# Swaps in a nanobody against cyclohexyl-isocyanide hydratase

This site on cyclohexyl-isocyanide hydratase, from the Terrabacteria group, mixes lysines and arginines with glutamates, uncharged polar groups and a few nonpolar side chains. A binder has to cover that surface while replacing the hydrogen bonds it makes with water. All structures and binding outcomes here are computed, not measured.

Target sequence (possibly one domain): MDIRRLTSEDAVSYRALRLRSLQENPEAFLVTYDSEVSKPIEEIQHKLQPSSKRFTLGCFDKQELVGMVTFVREQHLKTIHKGNIYAMYVSPSCRGQKIGKALMKELVQRASVLEGLEQIGLTVISENRAAKQLYISLGFTVCGLEKNALKYEGQYWDEEKMVLELD

Starting nanobody: EVQLVESGGGLVQPGGSLRLSCAASGRDVDLSDIGWFRQAPGKGRELVASISGFDGRTYYPDSVEGRFTISRDNAKRMVYLQMNSLRAEDTAVYYCAAESVDDIEGNFVYWGQGTQVTVSS

The predicted pose of the binder on its target:
């Protein structure tokens, strides 16, 4: 298992894993499968290129991308002390190997050295107890609840906002 | 609300050059990533250049790298696409597009009306 930053060369692997995540857990992500499958590959390559505001980590098992997570820095002057995590996903075949925790630890470590960053935020579906336990174990705390935050196929999900304060 | 208006399209011979302009206005548009997309008849849109609103880094796919250059002038609120060594396959409607500063996924959500570029002898 190897964790590294993805680049534009990883765009095909990234899309494949992203689409799998949207098929398995459409309620966990704001983006839909249909919108992601239709996205030009060059747009994904742009998203993955080196950037001071965004990075995506991937976990590889024998050259197969099996897990991912993305960090994005906020851009406004009054919020640039904050960043957010999204698109956290681990392939079902690799669960139980603590890949999610390893990805999150690596992300927090890399984000902690960014100048001026003080907080890392994320949202999680309230019913996703495994993800919440993972984030709590890393020091995240719940700071908000949005009831009926997502509606998909006639069903509703609440979202919780969680924050990690950096020292 | 971000508004984008393209100009500079037209008819050009193969091997020629053309410069597209995008007037970008609205809240926080100077912080947004801006991209140029094109769409040929019967085809989907493809990104041909982008420039980061955060650090000014640019990206080009292989099909146009070395021929197209995106640049940005935040004081004038303009984004430019310099297109050199044009080929018939560059014929398309060209769109300027902007990412919302609040869009965590990095999607381009604001779009201009497009400007036609035709490369023909």
């Amino acid at each position: 298992m190897d964790i590294r930053r993805l680049t534009s060369e990883d765009a095909v692997s990234y899309r494949a894993l992203r689409l799998r995540s949207l098929q398995e857990n459409p309620e966990a992500f704001l983006v839909t499968y249909d919108s992601e499958v239709s996205k030009p590959i060059e747009e994904i390559q742009h998203k993955l290129q080196p950037s001071s505001k965004r990075f995506t980590l991937g976990c590889f098992d024998k050259q197969e991308l099996v897990g991912m997570v993305t960090f994005v820095r906020e851009q406004h002057l009054k919020t640039i002390h904050k960043g957010n995590i999204y698109a956290m996903y681990v392939s079902p075949s690799c669960r139980g190997q603590k890949i999610g925790k390893a990805l999150m630890k690596e992300l927090v470590q890399r984000a902690s050295v960014l100048e001026g960053l003080e907080q890392i935020g994320l949202t999680v579906i309230s019913e996703n107890r495994a993800a919440k336990q993972l984030y709590i174990s890393l020091g995240f705390t719940v700071c908000g609840l949005e009831k009926n935050a997502l509606k998909y196929e006639g069903q509703y999900w609440d979202e919780e906002k969680m924050v990690l304060e950096l020292d | 609300e971000v508004q984008l208006v393209e100009s500079g399209g037209g008819l050009v011979q193969p091997g020629g050059s053309l410069r597209l302009s995008c007037a970008a206005s609205g809240r926080d548009v100077d912080l947004s990533d801006i991209g140029w997309f094109r769409q040929a008849p019967g085809k989907g849109r493809e990104l041909v250049a982008s420039i980061s609103g955060f650090d000014g880094r640019t990206y080009y796919p292989d099909s146009v790298e070395g021929r197209f250059t995106i640049s940005r002038d935040n004081a004038k609120r303009m984004v430019y696409l310099q297109m050199n060594s044009l080929r018939a396959e560059d014929t398309a409607v060209y769109y300027c597009a902007a990412e919302s500063v609040d869009d965590i996924e990095g999607n381009f959500v604001y779009w201009g009306q497009g400007t036609q570029v035709t490369v023909s002898s």

Numbering runs sequentially along each chain, not by an antibody scheme. Target residues are labelled as such; all others belong to the nanobody. Each mutant is built on and compared with the working design, the best so far.

## E99->D

E99 in CDR3 forms salt bridges with target K53 and R54. The prediction is that shortening it strengthens binding, and the swap is kept. D99 holds only the K53 bridge, and V101 loses target Q75, so the contacts do not explain the gain.

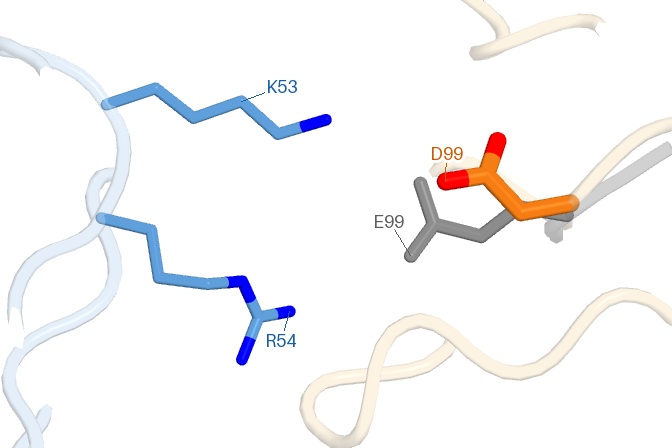
E99->D beside target K53 and R54, with the old side chain gray, the new one orange and target residues blue. Here and below, any dashes link polar atoms that lie close in one sampled model; the discussion ignores those that don't recur across predictions.

## D33->Q + V101->E + I104->W

D33 in CDR1 hydrogen-bonds to target H46 and pairs with target K53. In CDR3, V101 touches target H76, and I104 lies against target V72, N84 and Y86. This mutant is predicted to bind far worse than the working design. No reliable pose emerges; the lost acid, the new charge or the bulky indole could each be responsible.

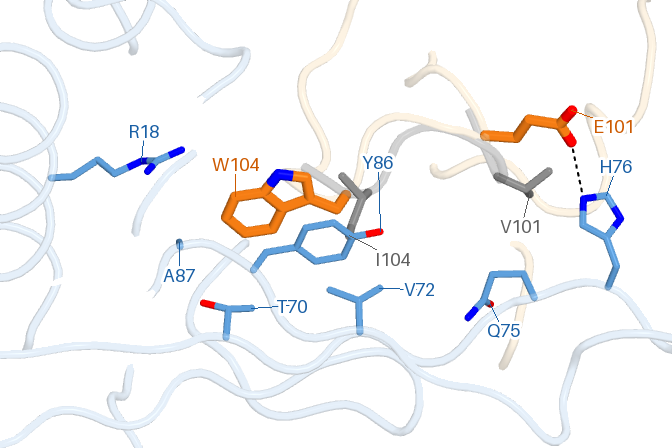
I104->W and V101->E near target V72, H76 and Y86.

## V101->L + I104->N + G106->V

In CDR3, V101 meets target H76, I104 covers target V72 and Y86, and G106 grazes target E43, K47 and R54. With these swaps in place, predicted binding falls sharply. The placement is too uncertain to read. Asparagine may suit the nonpolar patch poorly, or the loop may need glycine's flexibility.

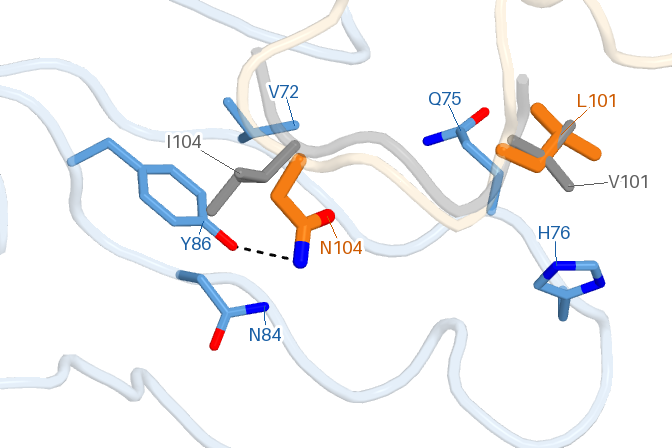
I104->N and V101->L near target V72, H76, N84 and Y86.

## F54->Y + D55->L

In CDR2, F54 rests against target S52, K53 and R73, while D55 just reaches target S51. The pair is expected to weaken binding greatly. There is no dependable complex to inspect, though leucine is plausibly a poor match for a serine-rich loop.

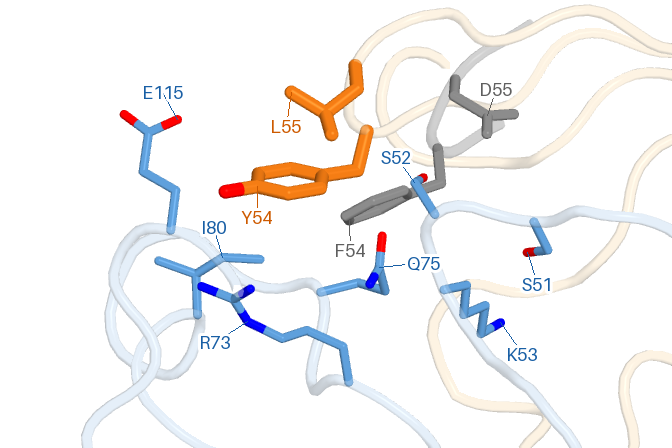
F54->Y and D55->L near target S51, S52, K53 and R73.

## E105->D

E105 in CDR3 forms a salt bridge with target R18, touches target V31 and Y86, and makes a backbone hydrogen bond to target K47. The mutant is modelled as a worse binder than the working design. Its pose is unresolved, so whether the shorter acid reaches these partners in this setting is unknown.

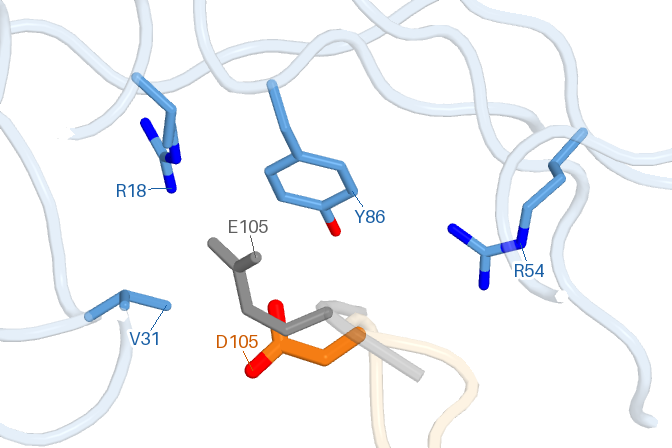
E105->D among target R18, V31, R54 and Y86.

## V29->I + F54->Y + V101->L

V29 in CDR1 has no lasting target contact, F54 lies along target S52, K53 and R73, and V101 touches target H76. With all three swapped, predicted binding drops. I29 stays off the target and L101 adds target Q75, but Y54 trades the old partners for target I80, and D28 leaves target H76. Those losses may outweigh the additions.

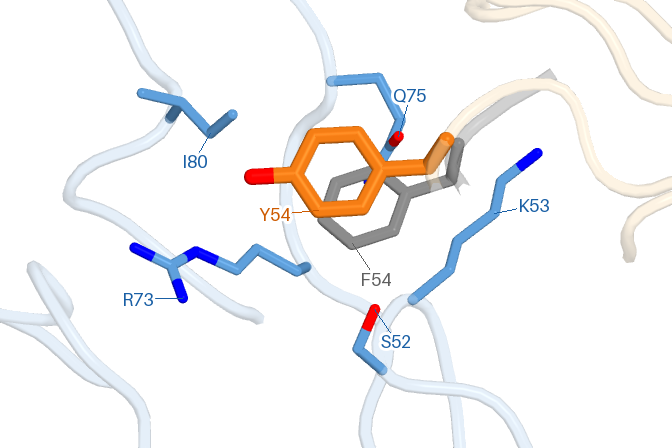
F54->Y near target S52, K53, R73 and I80.

## F54->R + I104->L + N107->S

F54 contacts target S52, K53 and R73, I104 sits on target V72, N84 and Y86, and N107 in CDR3 hydrogen-bonds to target K39. The prediction is that this combination strengthens binding greatly, and it becomes the working design.

Nanobody R54 hydrogen-bonds to the backbone of target Q75 and lies against target I80. L104 keeps its patch and adds a backbone bond to target Y86, while S107 still holds target K39. D55 gains a bond to target S52, although R57 and E105 lose theirs to target P50 and K47. Arginine's long stem and hydrogen-bonding tip plausibly suit this partly polar spot, but no swap can take sole credit.

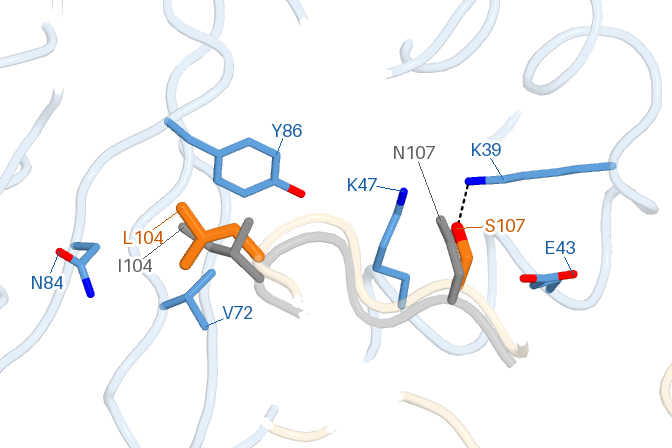
I104->L and N107->S near target K39, V72, N84 and Y86.

## Y59->F + D103->S + F108->P

Y59 in CDR2 hydrogen-bonds to target Q45 and leans on target H46 and Q49. In CDR3, D103 brushes target R54, and F108 covers target E43 and H46, with a backbone bond to the former. This mutant is predicted to bind far worse. It finds no convincing pose. Losing the tyrosine hydroxyl could matter, as could proline's lack of both an aromatic ring and a backbone NH.

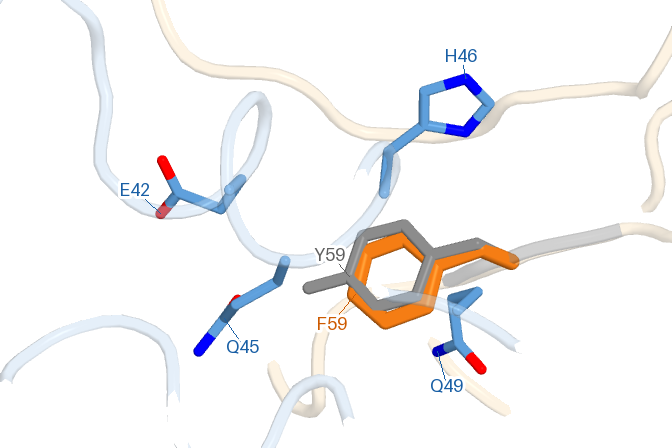
Y59->F, laid onto the earlier design's pose, near target E42, Q45, H46 and Q49.

## R57->N + E105->D

R57 in CDR2 only skims target P50 and S51. E105 now forms salt bridges with target R18, K39 and K47, touches target V31 and sits near the like charge of target E36. With both swaps in place, predicted binding rises, and both carry forward.

N57 remains marginal. D105 keeps the bridges and adds a hydrogen bond to target Y86 and a backbone bond to target K47. Since E105->D alone fared worse earlier, either its value depends on the surrounding residues or R57->N supplies the gain.

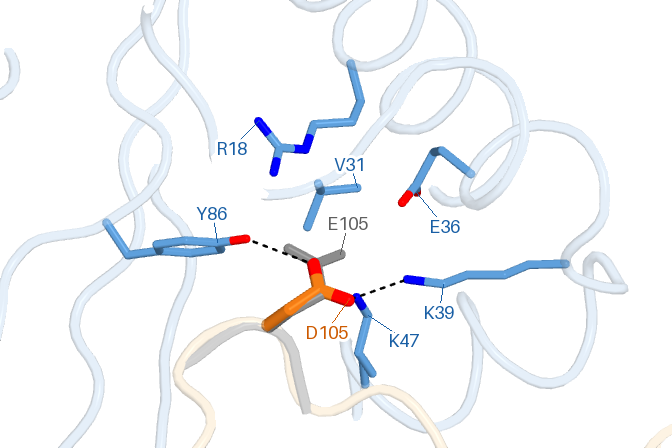
E105->D among target R18, E36, K39, K47 and Y86.

## R54->W + L104->W + G106->D

Nanobody R54 bonds to target Q75, L104 fits against target V72, N84 and Y86, and G106 lightly touches target K47 and R54. These swaps are expected to weaken binding severely.

W54 spreads over the target's loops and bonds to target S52 instead of Q75. W104 shifts from target V72 and N84 toward R18, T70 and A87, while D106 makes little contact. D55 loses its bonds to target S52, and D99 its bridge to target K53. The large rings may gain surface at the expense of polar pairings.

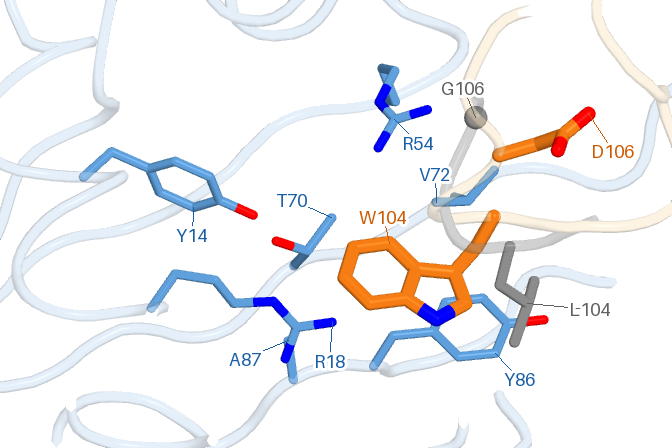
L104->W and G106->D near target R18, R54, T70, V72 and Y86.

## S50->N + T58->S

In CDR2, S50 hydrogen-bonds to target H46, and T58 has a glancing contact with target Q49. The mutant is modelled as a far worse binder than the working design. No trustworthy pose results. Crowding by asparagine beside the histidine is a plausible cause, but T58->S cannot be excluded.

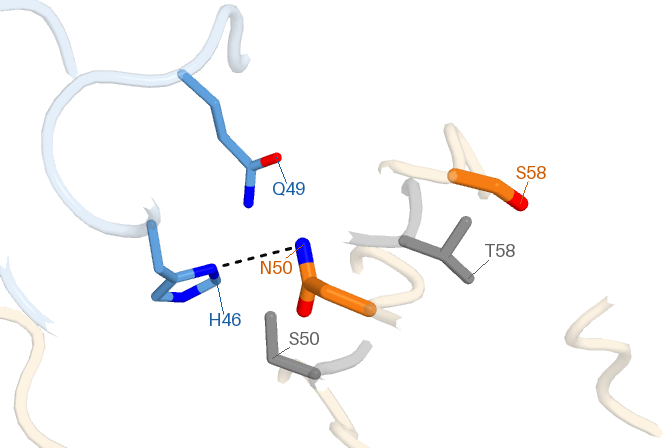
S50->N and T58->S beside target H46 and Q49.

## R54->F + D105->E + S107->N

These swaps restore starting residues where nanobody R54 bonds to target Q75, D105 engages target R18, K39, K47 and Y86, and S107 bonds to target K39. With them in place, predicted binding falls steeply.

F54 cannot hydrogen-bond through its side chain, and E105 loses the bridge to target K39 and the bond to target Y86. N107 keeps its partner. Despite new CDR1 bonds to target Q75 and H76, the losses at 54 and 105 may dominate. Retaining L104 and N57 is not enough.

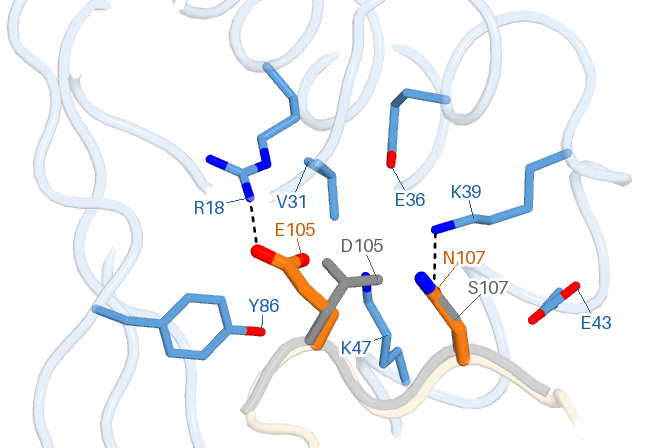
D105->E and S107->N near target R18, K39, K47 and Y86.

## D33->N + R54->I + F108->L

D33 and F108 both contact target H46, the former by a hydrogen bond, and nanobody R54 holds target Q75. The prediction is that these swaps weaken binding greatly. The complex cannot be placed with confidence. A charge, a hydrogen-bonding tip and an aromatic ring vanish together, so their costs cannot be separated.

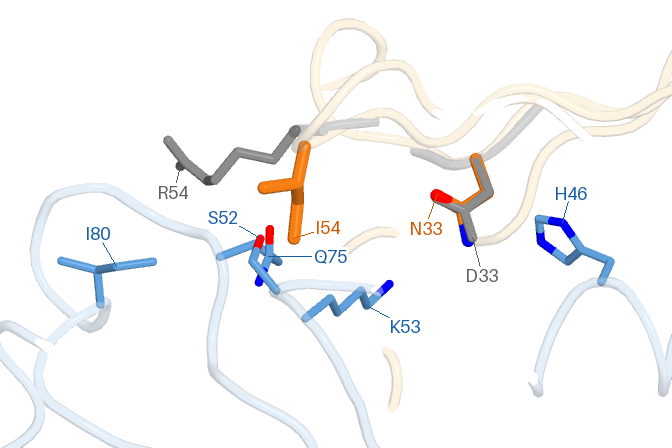
R54->I and D33->N, laid onto the earlier design's pose, near target H46, Q75 and I80.

## D33->E

D33 sits against target H46 and hydrogen-bonds to it. The glutamate mutant is predicted to bind far worse than the working design. E33 keeps that bond, but S50 loses its packing against target H46, Y59 its packing against target Q45, and D105 its bridge to target R18. The charge is unchanged, so the extra methylene probably nudges the interface out of register.

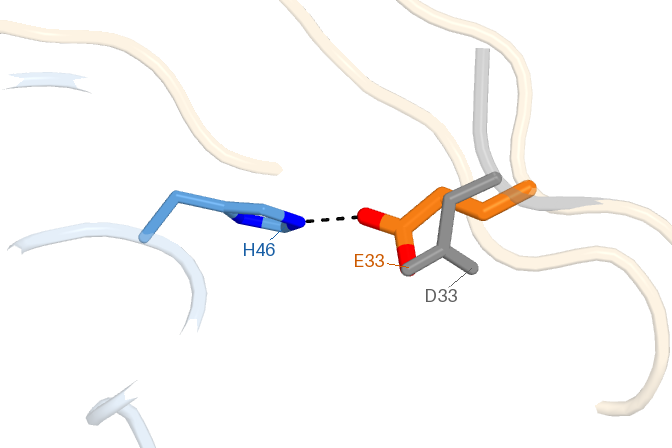
D33->E beside target H46.

## S50->H

S50 also touches and hydrogen-bonds to target H46. With histidine in its place, predicted binding falls sharply. H50 makes the same contacts, but D33 loses target H46 altogether and Y59 loses target E42. The larger ring seems to displace a neighbour, suggesting that space here is tight.

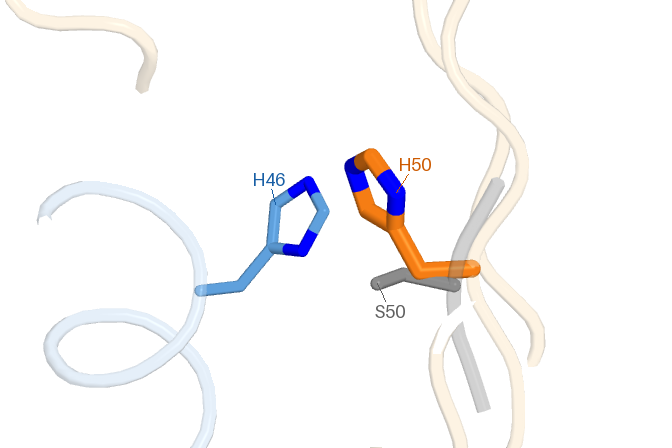
S50->H beside target H46.

## D55->H + G106->D

D55 hydrogen-bonds to both the side chain and backbone of target S52, while G106 grazes target K47 and R54. The pair is expected to weaken binding greatly.

H55 loses the bond to the backbone. D106 gains salt bridges with target K53 and R54, and D33 also pairs with target R54. However, L104 loses its backbone bond to that arginine, and D105 lets go of target Y86. The new charge pairs may come at the cost of CDR3's fit.

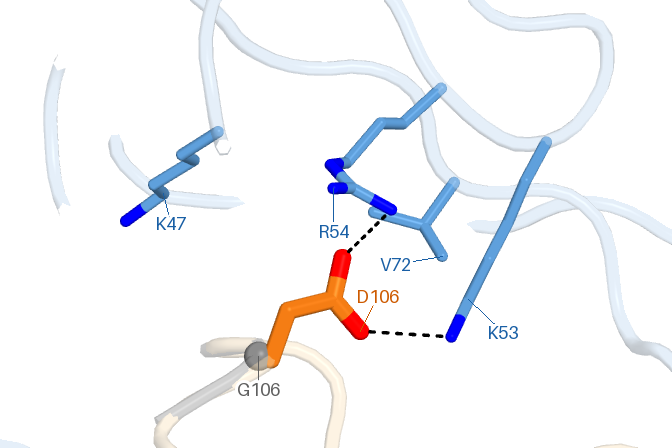
G106->D near target K47, K53 and R54.

## D28->T + V101->L + L104->Y

D28 in CDR1 touches target H76, V101 meets target Q75 and H76, and L104 covers target V72, N84 and Y86. This mutant is modelled as a far worse binder.

T28 and L101 keep the same partners. Y104 leaves target V72 and N84 and hydrogen-bonds to target R18, while D105 loses target R18 and Y86. Competition between tyrosine and the neighbouring acid is a likely explanation, though the swap is not tested alone.

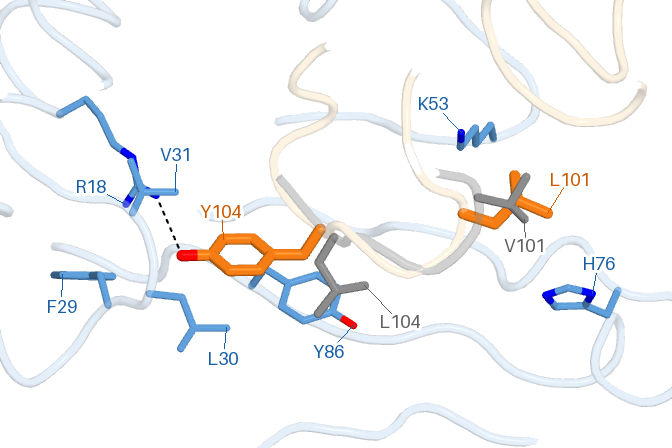
L104->Y and V101->L near target R18, L30, H76 and Y86.

## The resulting design and what the target favors

The best design comes from the R57->N + E105->D mutant and also carries E99->D, F54->R, I104->L and N107->S. It has a confidently modelled interface and is predicted to bind far better than the start.

Final nanobody: EVQLVESGGGLVQPGGSLRLSCAASGRDVDLSDIGWFRQAPGKGRELVASISGRDGNTYYPDSVEGRFTISRDNAKRMVYLQMNSLRAEDTAVYYCAADSVDDLDGSFVYWGQGTQVTVSS

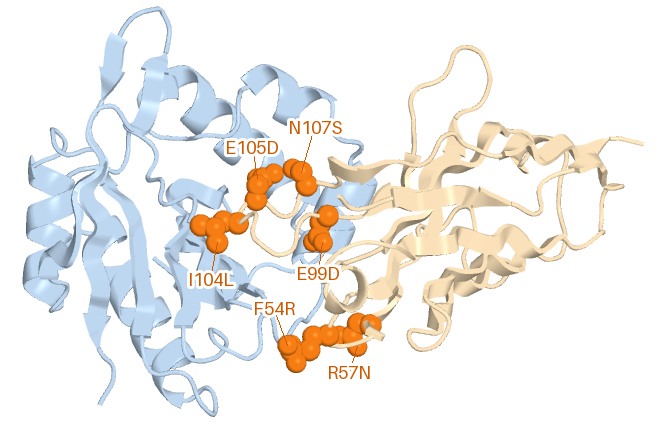
The whole complex, with the target pale blue, the nanobody pale orange and side chains that differ from the start as orange spheres.

The predictions favor a close fit around target H46: a short acid at 33 and a small hydroxyl at 50, alongside aromatic Y59 and F108. Single swaps give the clearest evidence, with enlargement at either 33 or 50 costly even when the residue's own hydrogen bond survives.

In CDR3, they favor aspartate at 99 facing target K53, and an acid at 105 among target R18, K39 and K47, with aspartate there only in the later setting. Grouped swaps point more tentatively to a medium aliphatic side chain at 104 against target V72 and Y86, glycine at 106, and a small polar residue at 107 for target K39. In CDR2, they point to arginine at 54 for target Q75 and aspartate at 55 for target S52.

The predictions argue against large rings at 104, added bulk beside target H46, and new contacts that displace a neighbour's hydrogen bonds or salt bridges.